Designing a minibinder against arsenate reductase

A phenylalanine, with its flat, nonpolar ring, sat in one loop of the target, an arsenate reductase from Thermoanaerobacteraceae. The binder set against this enzyme was a 76-residue miniprotein.

Target sequence: MKVLFVCTGNSCRSPMAEGLFNDKAKAFGKDFEAKSAGVFAPEGFPASQEAIEVLKQDYNIDISNHRSKSLRRQDLEEADLILAMSNSHKQSILSKYPEYSHKVFTIKEFVGLQGEVEDPYGMPIEVYRQTARELDNLISKIITKISEGREKR

Starting binder: QRESRMSERDQRKLLREMIRYFDRMEHAVRRLPPGQRRMAMRQLREYVKFARPYAEYNPELRRKYKEAQRLLRELQ

Backbone model:
């Protein structure tokens, strides 16, 4: 099971989601993996320092090796599930690649919730910490949902 | 194959996020001394490349795009 998290710059929200997902997936037996990309991202830049610090301090997860990636058609094709941080990201994907609409959701709608994961860029580290907690809770629900779907098959 | 149309609200939100990343990179390039700005200038060059198709149709992003190009020429 391959999951792709998408935000704008691939420097804050989606790298944190990738790190949190992959950490939890180890606990569930390694059938799941995540990657991340941005709809408007240059290649090869680190995640924001605040994102790196929050994941290390609060979750003991090291994303310091993360390098930003621009979203490409092959990323959408290879992923089994694509989770955008906002409706704007979802619609940006679908406007360019409508053929993948069956596997593209916002992260919150996938787990039956309303709203979006807000961009923490330019805010104090406590806002990044709040974002990470929100992502951590959502990712637990995602892993539960995809695990239940696999058991029925 | 026909592209789906984004709502005006979704377009404005994505545009705001693009502009915020431009501002971050321009701010870093302007604040850092010459010996320390290489990464920030590389980031800004990549954003200029990715912004080009959007800048043709959005005046605020076009202004940021042109400012970034000018800054990169002055500091190269």
């Amino acid at each position: 099971m391959k999951v792709l998290f998408v935000c704008t710059g691939n420097s804050c929200r989606s790298p944190m989601a990738e790190g949190l997902f992959n950490d939890k997936a180890k606990a569930f037996g390694k059938d799941f993996e995540a990657k991340s990309a941005g709809v408007f991202a240059p290649e090869g830049f680190p995640a924001s320092q605040e994102a790196i610090e929050v994941l290390k301090q609060d979750y003991n997860i090291d994303i310091s090796n993360h390098r930003s990636k621009s979203l490409r058609r092959q990323d959408l094709e290879e992923a089994d599930l694509i989770l955008a941080m906002s409706n704007s990201h979802k619609q940006s994907i679908l406007s360019k690649y409508p053929e993948y609409s069956h596997k593209v959701f916002t992260i919150k709608e996938f787990v039956g919730l309303q709203g979006e994961v807000e961009d923490p860029y330019g805010m104090p580290i406590e806002v990044y910490r709040q974002t990470a907690r929100e992502l951590d809770n959502l990712i637990s629900k995602i892993i539960t949902k995809i695990s239940e779907g696999r058991e029925k098959r | 194959q026909r592209e789906s149309r984004m709502s005006e609200r979704d377009q404005r939100k994505l545009l705001r996020e693009m502009i915020r990343y431009f501002d971050r990179m321009e701010h870093a390039v302007r604040r850092l001394p010459p010996g320390q700005r290489r990464m920030a200038m590389r980031q800004l060059r990549e954003y200029v490349k990715f912004a080009r198709p959007y800048a043709e149709y959005n005046p605020e992003l076009r202004r940021k795009y042109k400012e970034a190009q000018r800054l990169l020429r002055e500091l190269q």

All structures and binding effects here were predicted by a model, and experiments might show otherwise. Each variant was built on, and compared with, the best design so far, called the template. All swaps were in the binder.

Variant 1. Swapping in E to W at position 3, R to S at position 24 and Y to F at position 47 left a weaker predicted binder. The swaps lay in the N-terminal loop, the first helix and the second helix, respectively, and removed two charges and a hydroxyl. Neither the starting design nor this variant could be placed reliably on the target, so no contacts could explain the result.

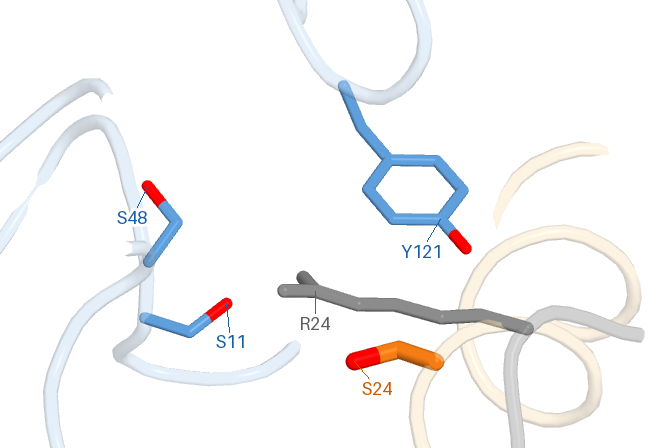
R to S at position 24 near target S11, S48 and Y121, with the old side chain gray, the new one orange and target residues blue. Only one of the repeated predictions is pictured each time, with dashes for its possible hydrogen bonds; the text goes by what most predictions agree on, which may be fewer bonds.

Variant 2. Following E to T at position 17 and F to L at position 50, predicted affinity decreased. The first helix lost a negative charge, and the second traded an aromatic ring for a smaller, branched side chain. The binding position remained uncertain, and the effects of the two swaps could not be separated.

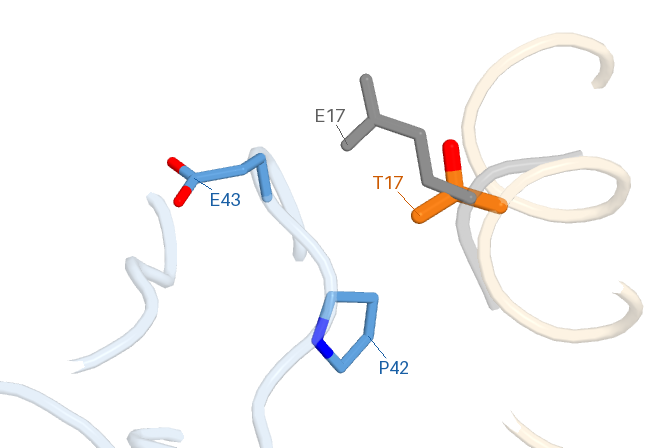
E to T at position 17, with target P42 and E43.

Variant 3. The computed verdict on R to M at position 2 and E to Y at position 17 was reduced binding. Both replaced a charged side chain with a more hydrophobic one, in the N-terminal loop and first helix. Such residues can help when they find a matching surface, but no dependable arrangement on the target emerged.

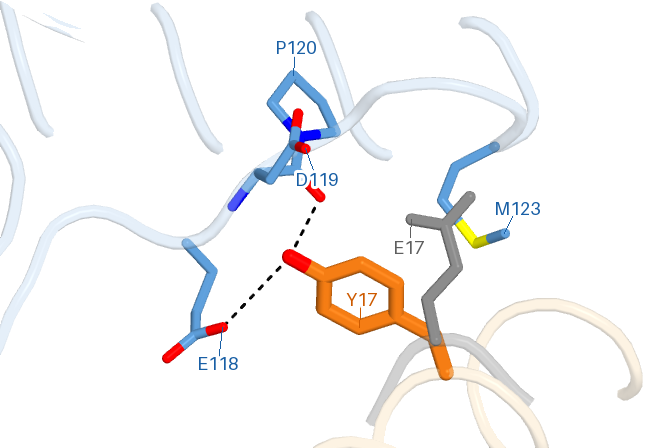
E to Y at position 17, with target E118, D119, P120 and M123.

Variant 4. Against the template, the variant with S to A at position 4 and Y to F at position 47 lost on predicted affinity. Each swap simply removed a hydroxyl, one from the loop and one from the second helix. With the complex still poorly defined, the loss had no evident structural cause.

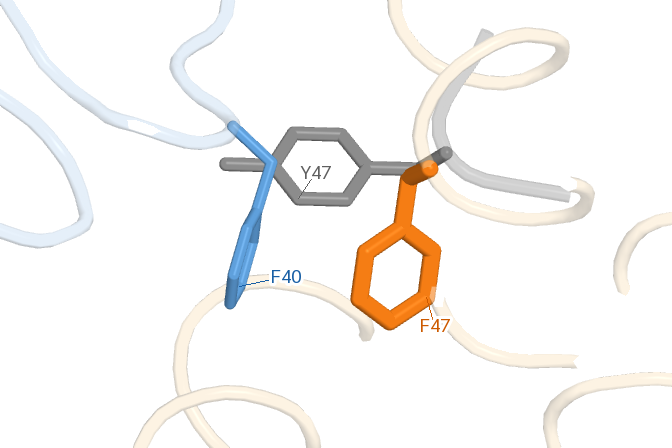
Y to F at position 47, with target F40.

Variant 5. Together, E to R at position 17, R to K at position 24 and E to G at position 46 decreased the binder's modelled affinity. They reversed one charge and preserved another in the first helix, and put a flexible glycine in the second. Again no reliable interface formed, and the starting design remained the template.

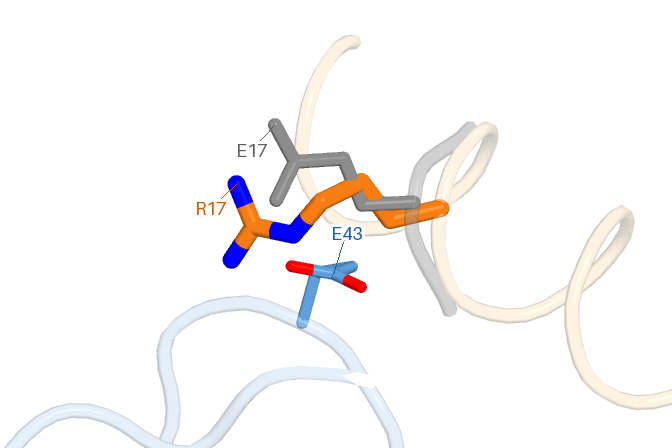
E to R at position 17, with target E43.

Variant 6. Given F to L at position 50 alone, predicted binding rose sharply. The binder now took up a well-defined position, with L50 in its second helix packed against target F40, A41 and P42. Leucine probably fitted this nonpolar loop better than the larger, rigid phenylalanine ring did. The same swap had been present in variant 2, which suggested that threonine at position 17 had cancelled its benefit there. This variant became the template.

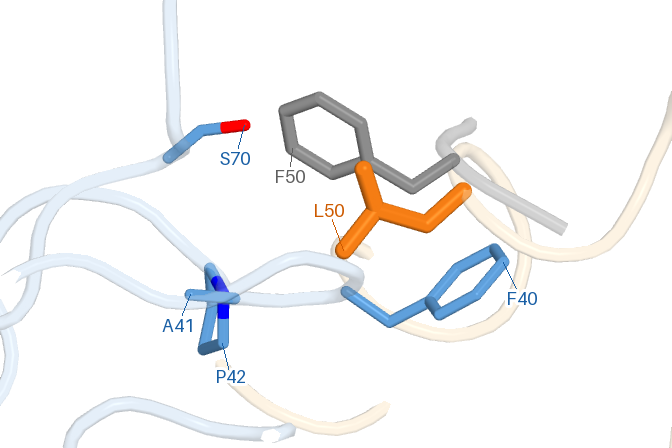
F to L at position 50, with target F40, A41, P42 and S70.

Variant 7. Swapping in L to T at position 14 and Q to N at position 43 left a much weaker predicted binder. In the template, L14 in the first helix had grazed target T8, V39, S88, H89 and S92, while Q43 in the second had rested against target P42 and F45. Both replacements were shorter and may have failed to reach these surfaces. The binder no longer held a clear position, and either swap could have been responsible.

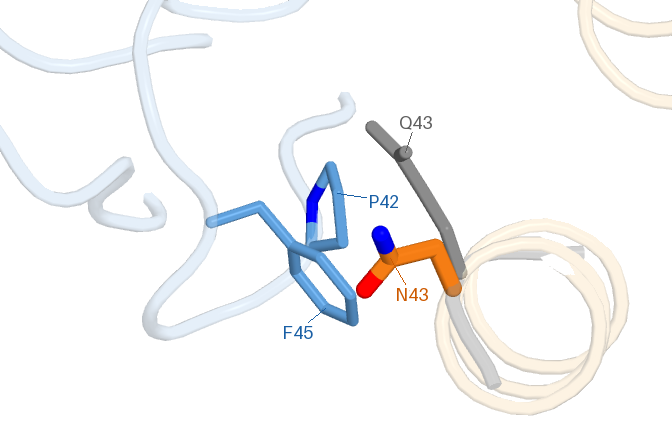
Q to N at position 43, with target P42 and F45.

Variant 8. Following D to A at position 10 and Q to K at position 43, predicted affinity decreased steeply. D10, in the first helix, had hydrogen bonded to target N87 and S88, although it also lay close to the like charge of target E116. Alanine removed that carboxylate, while lysine brought a positive charge to a position that had faced the nonpolar target residues P42 and F45. The modelled complex became unreliable, leaving the cause open.

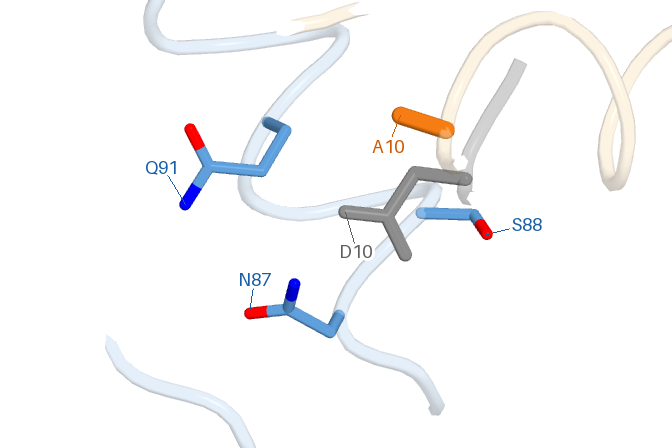
D to A at position 10, with target N87, S88 and Q91.

Variant 9. The computed verdict on D to A at position 10 and Y to H at position 21 was improved binding. A10 gave up the aspartate's side-chain hydrogen bonds but kept the packing and backbone hydrogen bond with target S88, and it carried no charge to repel target E116. Further along the first helix, Y21 had packed against target T8, G9 and Y121. H21 retained the Y121 contact and added a hydrogen bond to target D119, a natural partner for an imidazole ring. Binder S7 also gained a backbone hydrogen bond to target Q91. Neither swap could be credited alone, but the tolerance of alanine here cast suspicion on the lysine in variant 8. Both swaps entered the template.

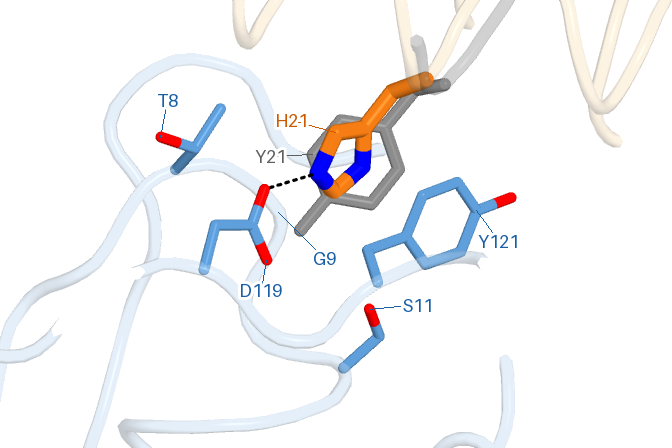
Y to H at position 21, with target T8, G9, S11, D119 and Y121.

Variant 10. Against the template, the variant with L to H at position 14, Q to W at position 43 and Y to M at position 47 lost heavily on predicted affinity. L14 had packed against target V39, Q43 against target P42 and F45, and Y47 against target F40 and P42. A polar ring, a much bulkier side chain and the loss of an aromatic face could each have disturbed this nonpolar fit. No trustworthy interface remained to distinguish among them.

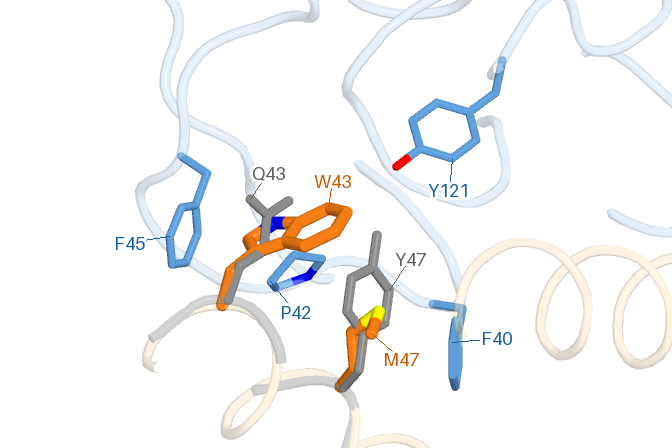
Q to W at position 43 and Y to M at position 47, with target F40, P42, F45 and Y121.

Variant 11. Together, R to Q at position 20, M to A at position 25 and E to Q at position 56 increased the binder's modelled affinity. In the first helix, R20 had formed a salt bridge with target D119, whereas Q20 only brushed D119 and Y121. A25 lost the methionine's faint contact with target Y121, and position 56 in the second helix made no lasting contact either way. The contacts did not explain the gain, though the salt bridge appeared dispensable. All three swaps were carried forward.

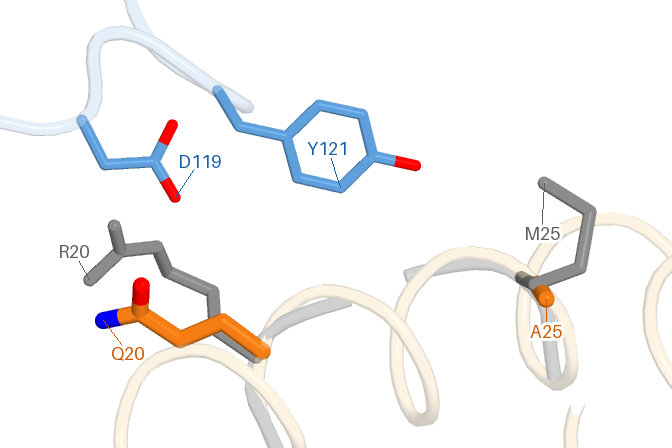
R to Q at position 20 and M to A at position 25, with target D119 and Y121.

Variant 12. Given R to G at position 24 and E to S at position 46, predicted binding rose. R24 had lain against target Y121 and G122, while G24 made only glancing contact with Y121. In the second helix, S46 packed against target P42 as E46 had. A small, neutral residue may have suited the neighborhood of that proline and the acidic target E43, but no new contact accounted for the gain, and neither swap was tested alone. The pair joined the template.

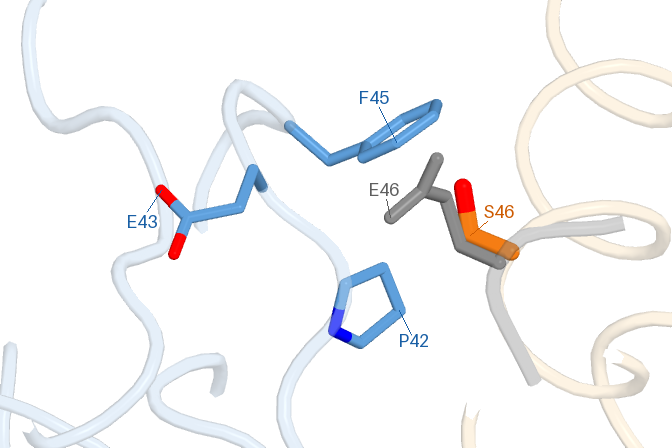
E to S at position 46, with target P42, E43 and F45.

Variant 13. Swapping in R to E at position 2 and Q to L at position 43 left a far weaker predicted binder. R2, in the N-terminal loop, had only skimmed target P98, whereas Q43 had packed against target F45. The variant had no settled position on the target. The firmer contact made position 43 the likelier cause, although the charge reversal could not be excluded.

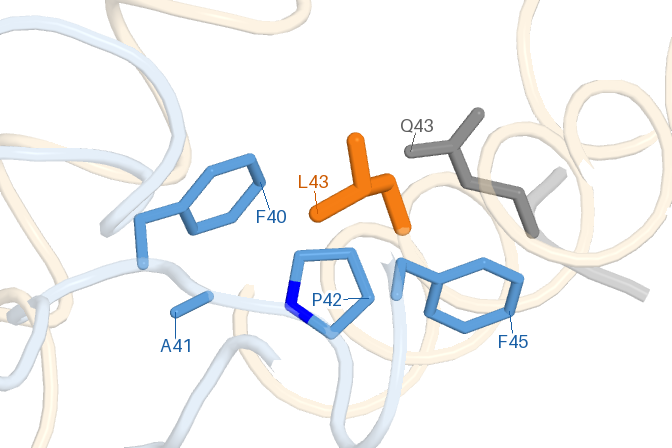
Q to L at position 43, with target F40, A41, P42 and F45.

Variant 14. Following Q to L at position 43 alone, predicted affinity decreased greatly. This swap was therefore enough to undo the well-defined complex. Leucine might have seemed a good partner for target F45, and the glutamine's packing there did not explain why it was not. Since asparagine, lysine and tryptophan had also appeared only in heavily weakened variants, the position may have needed glutamine's particular combination of length, unbranched stem and neutral polar tip.

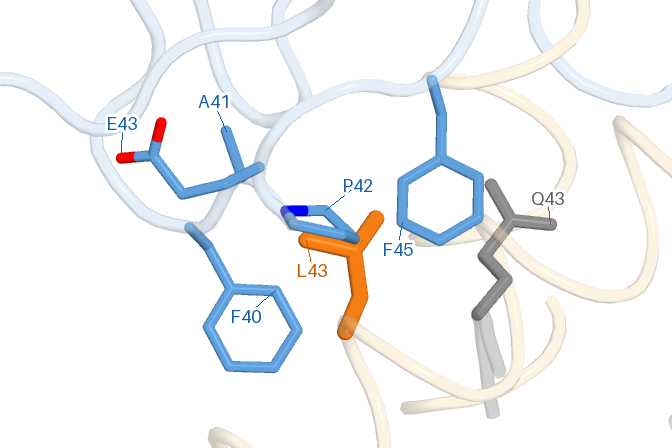
Q to L at position 43, with target F40, A41, P42, E43 and F45.

Variant 15. The computed verdict on R to E at position 9 and K to S at position 13 was essentially unchanged binding. Both lay in the first helix, where position 9 had no steady target partner before or after. K13 had formed salt bridges with target E116 and E118, while S13 merely grazed target S88. Binder A10 also lost its backbone hydrogen bond to S88. These interactions may have contributed little, as is common for salt bridges exposed to water. The template was retained.

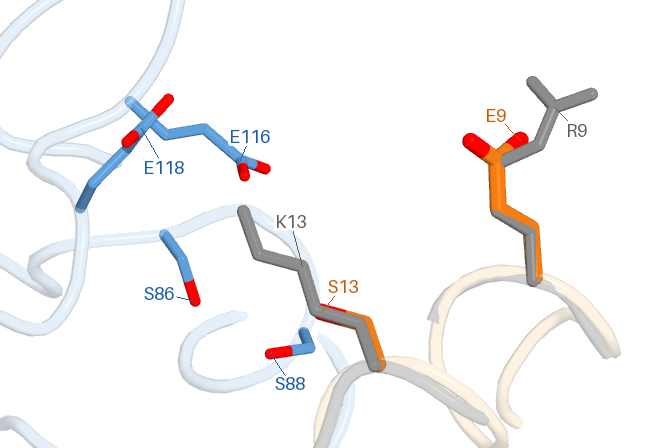
R to E at position 9 and K to S at position 13, with target S86, S88, E116 and E118.

Variant 16. Against the template, the variant with Q to S at position 1, R to E at position 2 and Q to L at position 43 lost badly on predicted affinity. Q1 had made no persistent target contact, and R2 only a marginal one with target P98. The binder's placement again became uncertain, as it had with leucine at position 43 alone, so the loop swaps evidently offered no rescue.

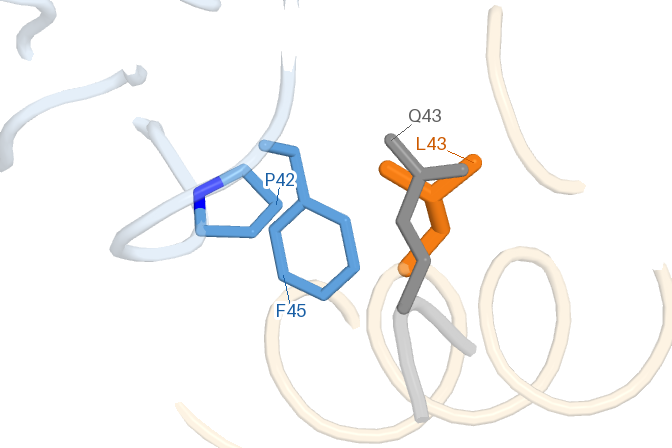
Q to L at position 43, with target P42 and F45.

The best design overall was variant 12, predicted to bind far better than the start and with a confidently modelled interface. It carried the swaps from variants 6, 9, 11 and 12.

Final binder: QRESRMSERAQRKLLREMIQHFDGAEHAVRRLPPGQRRMAMRQLRSYVKLARPYAQYNPELRRKYKEAQRLLRELQ

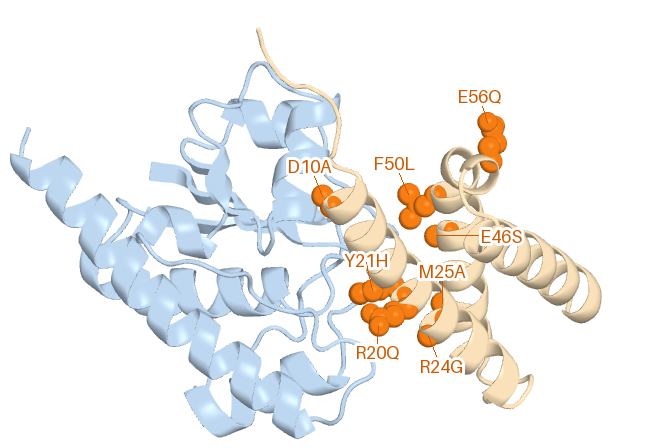
The whole final complex, with the target pale blue, the binder pale orange and side chains that differ from the start as orange spheres.

Above all, the predictions favored a close fit to the target's nonpolar loop from V39 to F45. Binder M18, Y47, L50, A51 and Y54 gathered around target F40, binder L14 covered target V39, and binder M39, R42 and Q43 lay against target F45. The clearest preferences, each shown by a single swap, were leucine over phenylalanine at position 50 and glutamine over leucine at position 43.

Along the first helix, the predictions favored keeping E17, which hydrogen bonded to target T8 and H89 and formed a salt bridge with target R13, despite lying near target D119. As parts of combined swaps, they also favored alanine at position 10 against target S88, histidine at position 21 beside target D119, and smaller, uncharged residues at positions 20, 24, 25 and 46. The salt bridges from binder positions 13 and 20 appeared optional. The changes to avoid were replacing Q43 or E17 and, on less direct evidence, putting a polar residue at position 14 or giving up Y47.